Designing a minibinder against a DUF4783 protein

The target is a DUF4783 domain-containing protein from Rhodanobacteraceae, or possibly one domain of it: MHRMIAITMLFALLALPAFAQQDAEQQKIAYLIDSVATLQGATFIRNGTEYDAKHAADHMRLKLRFAGSRVKTAEDFITYCGTGSSISGIKYTIRFRDGRVVDSATFLLGKLAEYEIGHEDHALIPPVH

The starting design is a minibinder of 63 residues: MAGMSKEEKEELLMKLMQKAAQELAENGKLSDETKQKLADFAADNPEFFSEESMEQLLELMKQ

Co-folded model of the target and the binder:
Amino acid sequence: MHRMIAITMLFALLALPAFAQQDAEQQKIAYLIDSVATLQGATFIRNGTEYDAKHAADHMRLKLRFAGSRVKTAEDFITYCGTGSSISGIKYTIRFRDGRVVDSATFLLGKLAEYEIGHEDHALIPPVH
Amino acid sequence: MAGMSKEEKEELLMKLMQKAAQELAENGKLSDETKQKLADFAADNPEFFSEESMEQLLELMKQ
Repeated sequence: MHRMIAITMLFALLALPAFAQQDAEQQKIAYLIDSVATLQGATFIRNGTEYDAKHAADHMRLKLRFAGSRVKTAEDFITYCGTGSSISGIKYTIRFRDGRVVDSATFLLGKLAEYEIGHEDHALIPPVH
Repeated sequence: MAGMSKEEKEELLMKLMQKAAQELAENGKLSDETKQKLADFAADNPEFFSEESMEQLLELMKQ
């Protein structure tokens, strides 16, 4: 009886690090989707069609749902959900209020870097320059 | 940019499903390329799927 309980607790302990790592990546992905959903004055371009921020974020949530286990990290999310269409080969782009057009993947990588700087204890250095 | 007609989208889905069936028969699993194309199709065209067929696609994507 005691040996079975100890084995069960050992399996639970082995699972905890994977749980924490997955949770951390899910927080990054949520931040990236929220960065899209709340971007004001931007137009999202997919296969030549223009979408607002809410529709773009909803579309990324759908792609995430279908990507399933292929997305383990925030970088996977950008690759499989935020870069472009694997059918057309056309990259997603964002046109900002000032008229600049930027690849969606470039925008998301920038947001990921902001998140990681803000959540890294020994690497929190404000952009002062 | 010109969009695909409903009929062209239906033909594309049929080809993707045929490719998936072929890969399962030959390899016992789907390739990442086929999974990504199915994911893109479904996200771009959610109206082609009922709630039930969406869940069936999600189960297929686990292969």

The site on the target includes a helical stretch carrying His59, Leu62, Lys63, Arg65 and Phe66, along with Arg46 on a strand, Tyr80 in a helix, and loops bearing Asn47, Arg70 and Ser85 to Ser88. The binder's second helix runs across this site, and its third helix lies against the target's Phe66. All structures and outcomes here are computed rather than measured, with each effect resting on how a structure prediction model rates the interface.

Each round edits the working design, the best binder so far.

Round 1. Problem: What follows when A42G removes a methyl group from the binder's second helix? Solution: The edit is predicted to weaken binding and is dropped. Ala42 rests against the target's Phe66, whereas glycine only grazes that ring and the target's Leu62. Lost packing or glycine's low helix propensity may matter in this particular sequence.

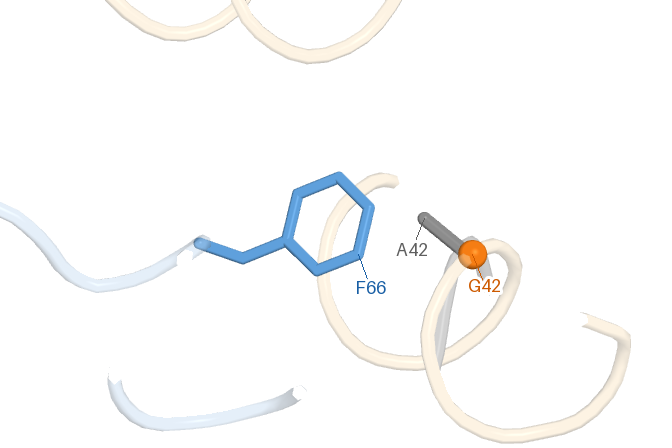
The A42G edit, with the old side chain in gray, the new residue in orange and the target's Phe66 in blue. Dashes in these pictures mark polar contacts in a single prediction; the description keeps to bonds found in a majority of the models.

Round 2. Problem: How does the binder fare with D40E+F41I+D44P+E55N, spread over its second and third helices? Solution: The set is predicted to be severely damaging and is discarded. The model cannot place the variant reliably. Beforehand, binder Asp40 and Asp44 form salt bridges with target Lys63 and Arg46, and binder Phe41 leans on target Ile87. Proline removes a charge and may distort the helix, but no single edit can be blamed.

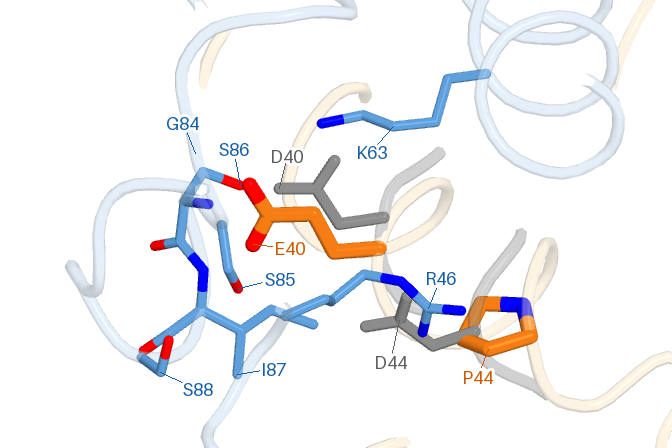
D40E and D44P, laid onto the earlier design's pose, near target Arg46, Lys63 and Gly84 to Ser88.

Round 3. Problem: What does an aromatic ring in the third helix, M61F, do? Solution: This variant is expected to be a weaker binder, so methionine stays. Met61 only brushes target Phe66 and Arg70, while phenylalanine settles against Phe66. Binder Asp44 gains a hydrogen bond to target Asn47, but binder Leu12 and Gln36 lose their packing with target Ile87 and Tyr80. These mixed changes do not clearly explain the result.

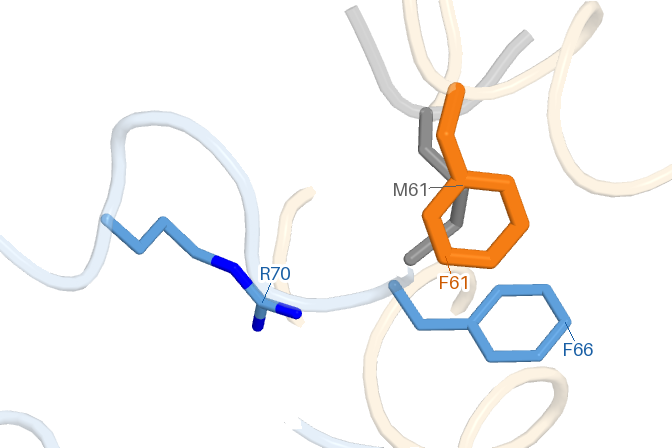
M61F beside the target's Phe66 and Arg70.

Round 4. Problem: What happens when Q36W trades an amide in the second helix for an indole? Solution: The edit is predicted to be damaging and is not kept. Gln36 hydrogen bonds to the target's Arg70 and Tyr80 backbone. Tryptophan keeps a backbone bond to target Ser86 but replaces those two bonds with packing against target Lys63, Ala67, Arg70 and Tyr80. The binder shifts, so that its Asp32 pairs with Arg70 while its Lys35 sits near that same positive charge. Added bulk seems a poor substitute for the polar bonds.

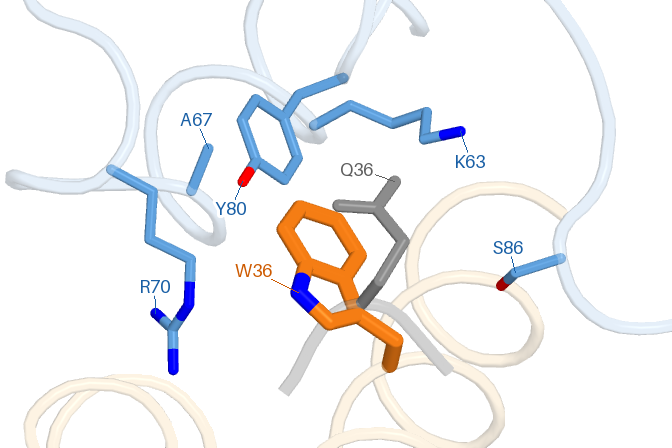
Q36W among target Lys63, Ala67, Arg70, Tyr80 and Ser86.

Round 5. Problem: What is the effect of K37N+A39M+L57Q+L58F, in the second and third helices? Solution: It is predicted to weaken binding greatly, and the working design stands. No trustworthy pose emerges. Originally, binder Lys37 meets target Ser86 and Ile87, while the other three residues all touch target Phe66. Changing size and polarity around that ring may spoil the fit, though the edits cannot be separated.

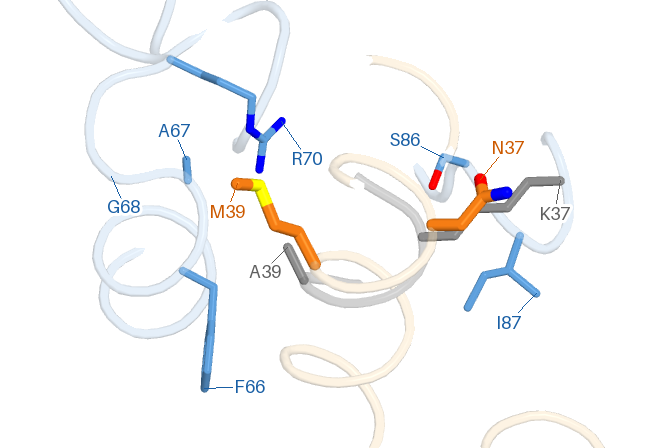
K37N and A39M, superimposed on the earlier design's pose, with target residues including Phe66, Arg70, Ser86 and Ile87.

Round 6. Problem: How does a short, branched side chain, M61V, do in the third helix? Solution: It is predicted to be tolerated, with no clear change, and is not adopted. Valine makes fuller contact with target Phe66 than methionine does. The same packing with target Ile87 and Tyr80 disappears as in round 3, so those losses alone are unlikely to explain the phenylalanine result.

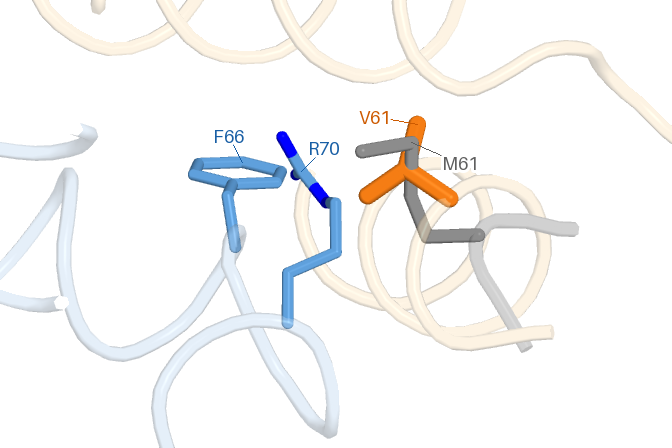
M61V with the target's Phe66 and Arg70.

Round 7. Problem: What comes of A2G+G3N+L13F+L58I, in the opening loop and the first and third helices? Solution: The set is predicted to strengthen binding and becomes the working design. Ile58 keeps leucine's packing with target Arg65 and Phe66, Gly2 grazes target Asn47, and Asn3 and Phe13 make no lasting target contact. Binder Met1 gains contact with target Ser88, while binder Gln36 loses its packing with target Tyr80. The credit belongs to the set as a whole.

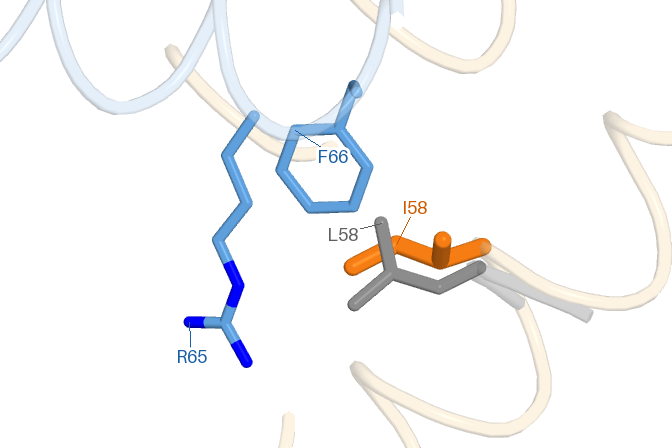
L58I next to target Arg65 and Phe66.

Round 8. Problem: What if K37A shortens a lysine in the second helix? Solution: The variant is expected to be a much weaker binder and is set aside. Lys37 lies against target Ser86 and Ile87, with a backbone hydrogen bond to Ser86. Alanine scarcely reaches either, and binder Met1 leaves target Asn47 and Ser88. Lysine's long hydrocarbon stem may help seat the helix against the target's loop.

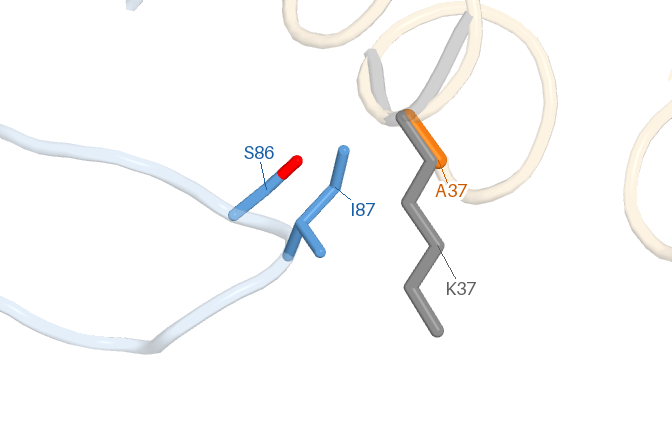
K37A alongside target Ser86 and Ile87.

Round 9. Problem: Where does L12I+D40T+M54L+E55Y, involving all three helices, lead? Solution: It is predicted to weaken binding and is rejected. Binder Asp40 and Glu55 give up salt bridges with target Lys63 and Arg65, and binder positions 12 and 54 leave target Ile87 and Phe66. In a different pose, Ile12 and Thr40 have no steady partner, while Leu54 and Tyr55 meet a patch around target Leu109. The lost charges may explain the move, but neither is tested alone here.

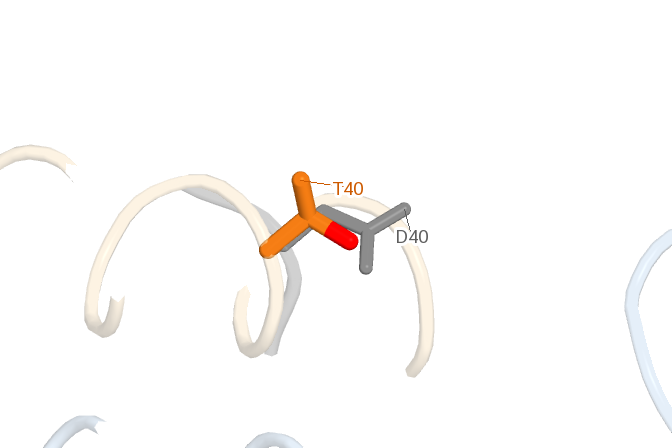
D40T, with the old binder laid onto the new pose and no target residue near enough to draw.

Round 10. Problem: How does a positive charge in the third helix, I58K, affect the design? Solution: It is predicted to be damaging, so isoleucine remains. Ile58 touches both Arg65 and Phe66 of the target, but lysine holds only Phe66, and binder Met1 loses target Ser88. A hydrophobic side chain probably suits this spot better than another cation beside arginine.

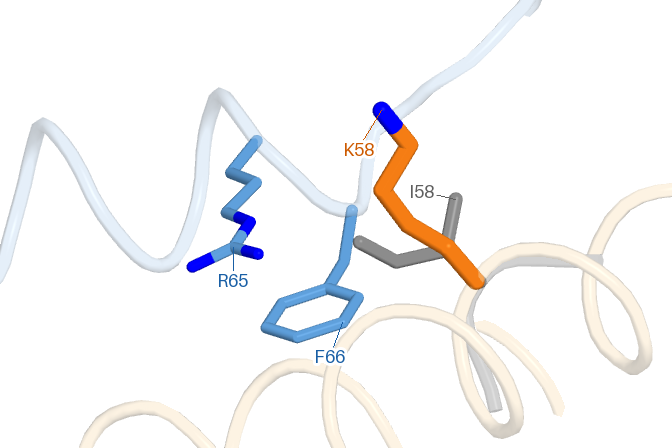
I58K near the target's Arg65 and Phe66.

Round 11. Problem: What does M1V do at the binder's amino terminus? Solution: It is predicted to be tolerated, leaving the working design unchanged. Met1 touches target Asn47, Ile87 and Ser88, while valine finds no consistent partner. These contacts, made from a presumably mobile chain end, appear to contribute little.

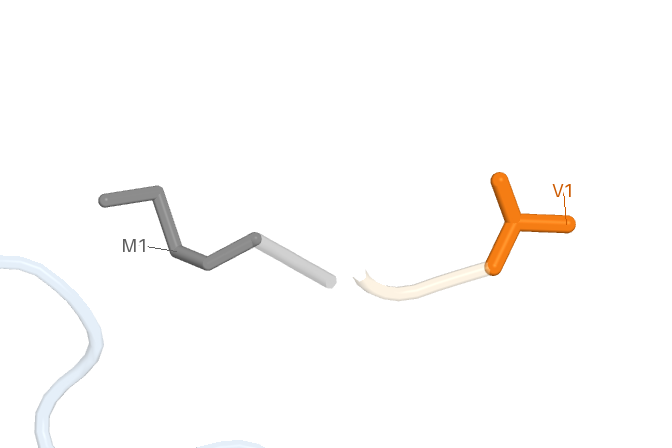
M1V, with the old binder overlaid on the new pose and no target residue within drawing range.

Round 12. Problem: What happens when K62Q removes a charge near the end of the third helix? Solution: The edit is predicted to be advantageous and is carried forward. Binder Lys62 has no stable target contact, but glutamine hydrogen bonds to the backbone of target Arg65. A neutral amide may approach this arginine-rich region more easily than lysine can.

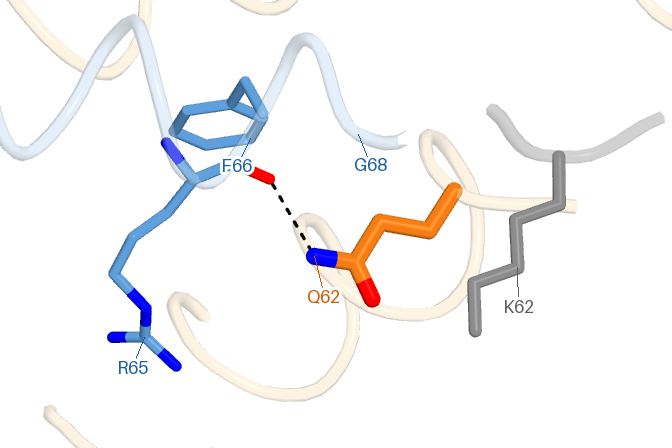
K62Q with target Arg65, Phe66 and Gly68.

Round 13. Problem: What about replacing another lysine, with K29T in the loop before the second helix? Solution: The edit is predicted to make no real difference and is not retained. Neither side chain engages the target steadily, which suggests that simply removing positive charge from the binder is not enough.

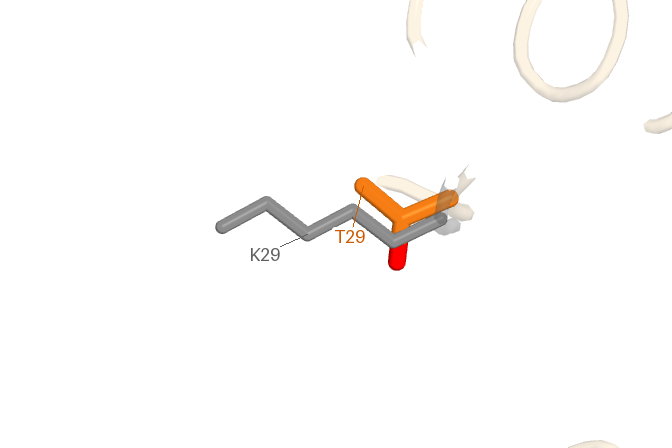
K29T, with no target residue close enough to show.

Round 14. Problem: How does the third helix respond to E55W? Solution: The edit is predicted to weaken binding sharply, and glutamate stays. Glu55 forms a salt bridge with target Arg65, which tryptophan hardly touches, and binder Gln62 loses its bond to that arginine's backbone. New packing elsewhere, with target Leu62, Arg70 and Tyr80, does not compensate. The charge pair may hold this helix in position.

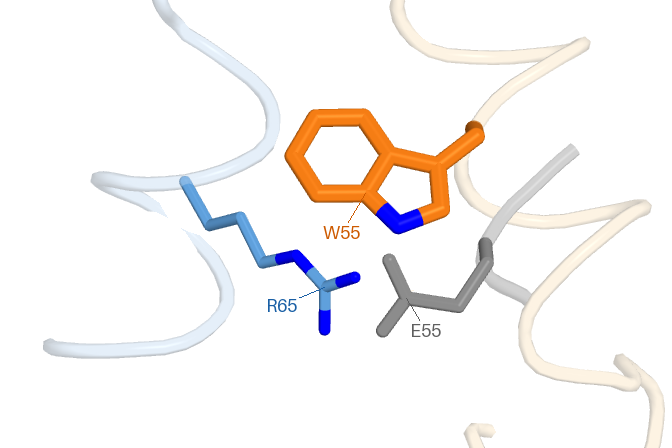
E55W beside the target's Arg65.

Round 15. Problem: What does M61V do in the present working design? Solution: This time it is predicted to strengthen binding, and it is kept. Methionine and valine both rest against target Phe66, and binder Asp40 gains contact with target Ser85. The binder's nearby Ile58 and Gln62 have arrived since round 6 and may favor a compact neighbour, though the contacts do not settle the cause.

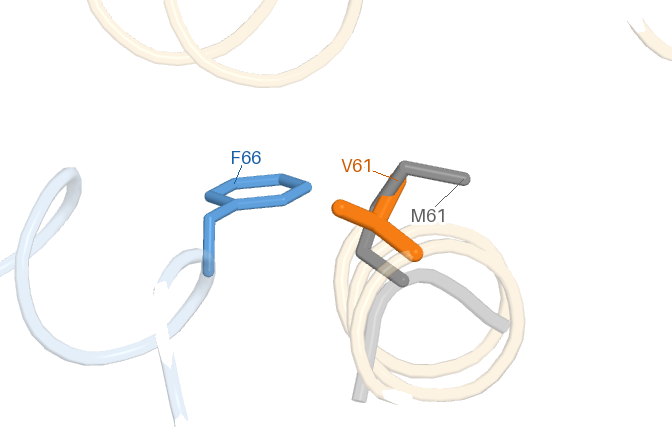
M61V next to target Phe66.

Round 16. Problem: What results from D32Y+K37H+A42K+D44E, all in the second helix? Solution: The variant is expected to be a far weaker binder and is abandoned. Its placement is uncertain, so only the old contacts can guide us. Asp32 merely skims target Arg70, but Lys37 meets target Ser86 and Ile87, Ala42 meets target Phe66, and Asp44 bonds to target Arg46, Asn47 and His59. Disturbing any of these could contribute.

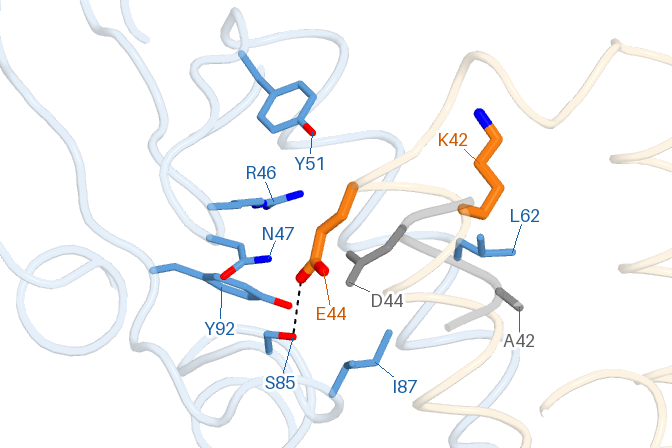
D44E and A42K with target residues including Arg46, Asn47, Leu62 and Ile87.

Round 17. Problem: What if A42Y places a large ring in the second helix? Solution: It is predicted to be highly damaging, so alanine remains. Tyrosine keeps contact with target Phe66 and adds target Leu62, but binder Ala43 and Met54 lose that leucine, and binder Asp44 loses its bond to target Asn47. The ring probably crowds its neighbours away from their partners.

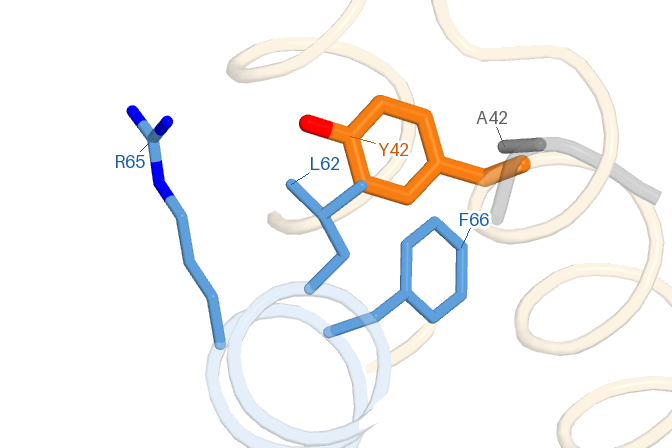
A42Y among the target's Leu62, Arg65 and Phe66.

Round 18. Problem: How does A42G fare in the working design as it now stands? Solution: It is predicted to be tolerated, without a gain, and is not taken up. As in round 1, glycine makes only glancing contact with target Leu62 and Phe66, and here binder Ala43 also loses target His59. The contacts do not explain the different outcome, though the edits kept since then may make alanine's methyl group less important.

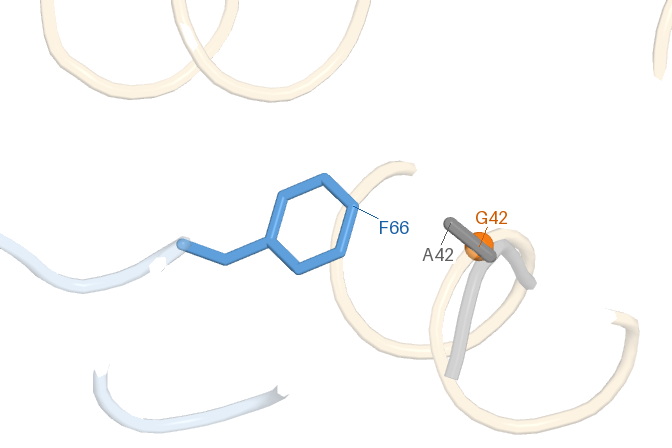
A42G alongside target Phe66.

Round 19. Problem: What follows from reversing a charge in the second helix with D44R? Solution: The edit is predicted to weaken binding drastically and is discarded. Asp44 forms a salt bridge with target Arg46 and hydrogen bonds to target Asn47 and His59, whereas the variant has no dependable pose. A long, positive side chain would probably repel Arg46 and overfill this polar corner.

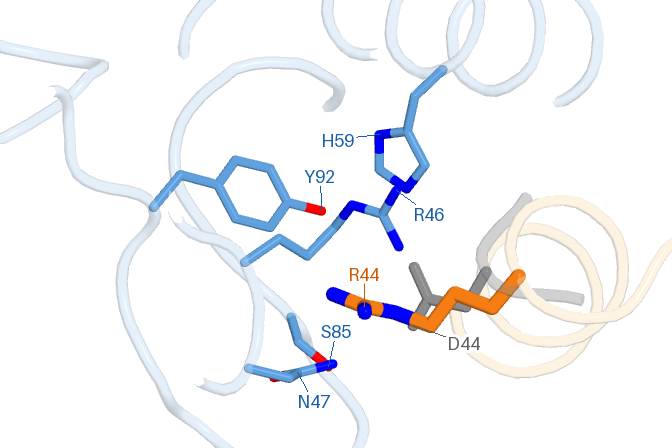
D44R, laid onto the earlier design's pose, with target Arg46, Asn47, His59, Ser85 and Tyr92.

The best design overall comes from round 15 and carries A2G+G3N+L13F+L58I+M61V+K62Q. Its interface is modelled with confidence, and it is expected to be a much stronger binder than the starting design.

Final sequence: MGNMSKEEKEELFMKLMQKAAQELAENGKLSDETKQKLADFAADNPEFFSEESMEQLIELVQQ

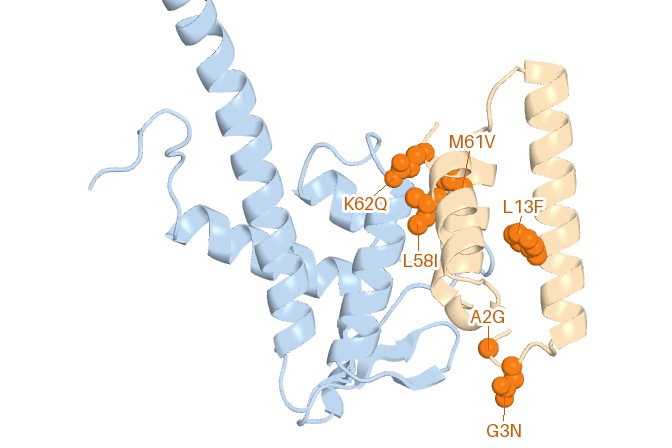
The whole final complex, with the target in pale blue, the binder in pale orange and the side chains that differ from the start as orange spheres.

What, then, does this target want from a binder? The predictions favor acidic side chains facing its positive charges: binder Asp40 at target Lys63, Asp44 at target Arg46, and Glu55 at target Arg65. Single edits support the last two, while the case for Asp40 rests on its contacts and on combined edits. They also favor the binder's hydrogen-bonding amides, Gln36 and Gln62, and its long Lys37 against the target's Ser86 and Ile87.

Around the target's Phe66, the predictions favor small or aliphatic side chains, supplied by binder Ala39, Ala42, Met54, Leu57, Ile58 and Val61. The advantage of valine over methionine at 61, like that of alanine over glycine at 42, depends on the rest of the sequence. The choices predicted to be worth avoiding in the binder are bulky aromatic rings at 36, 42, 55 and 61, positive charges at 44 and 58, and cutting Lys37 back to alanine.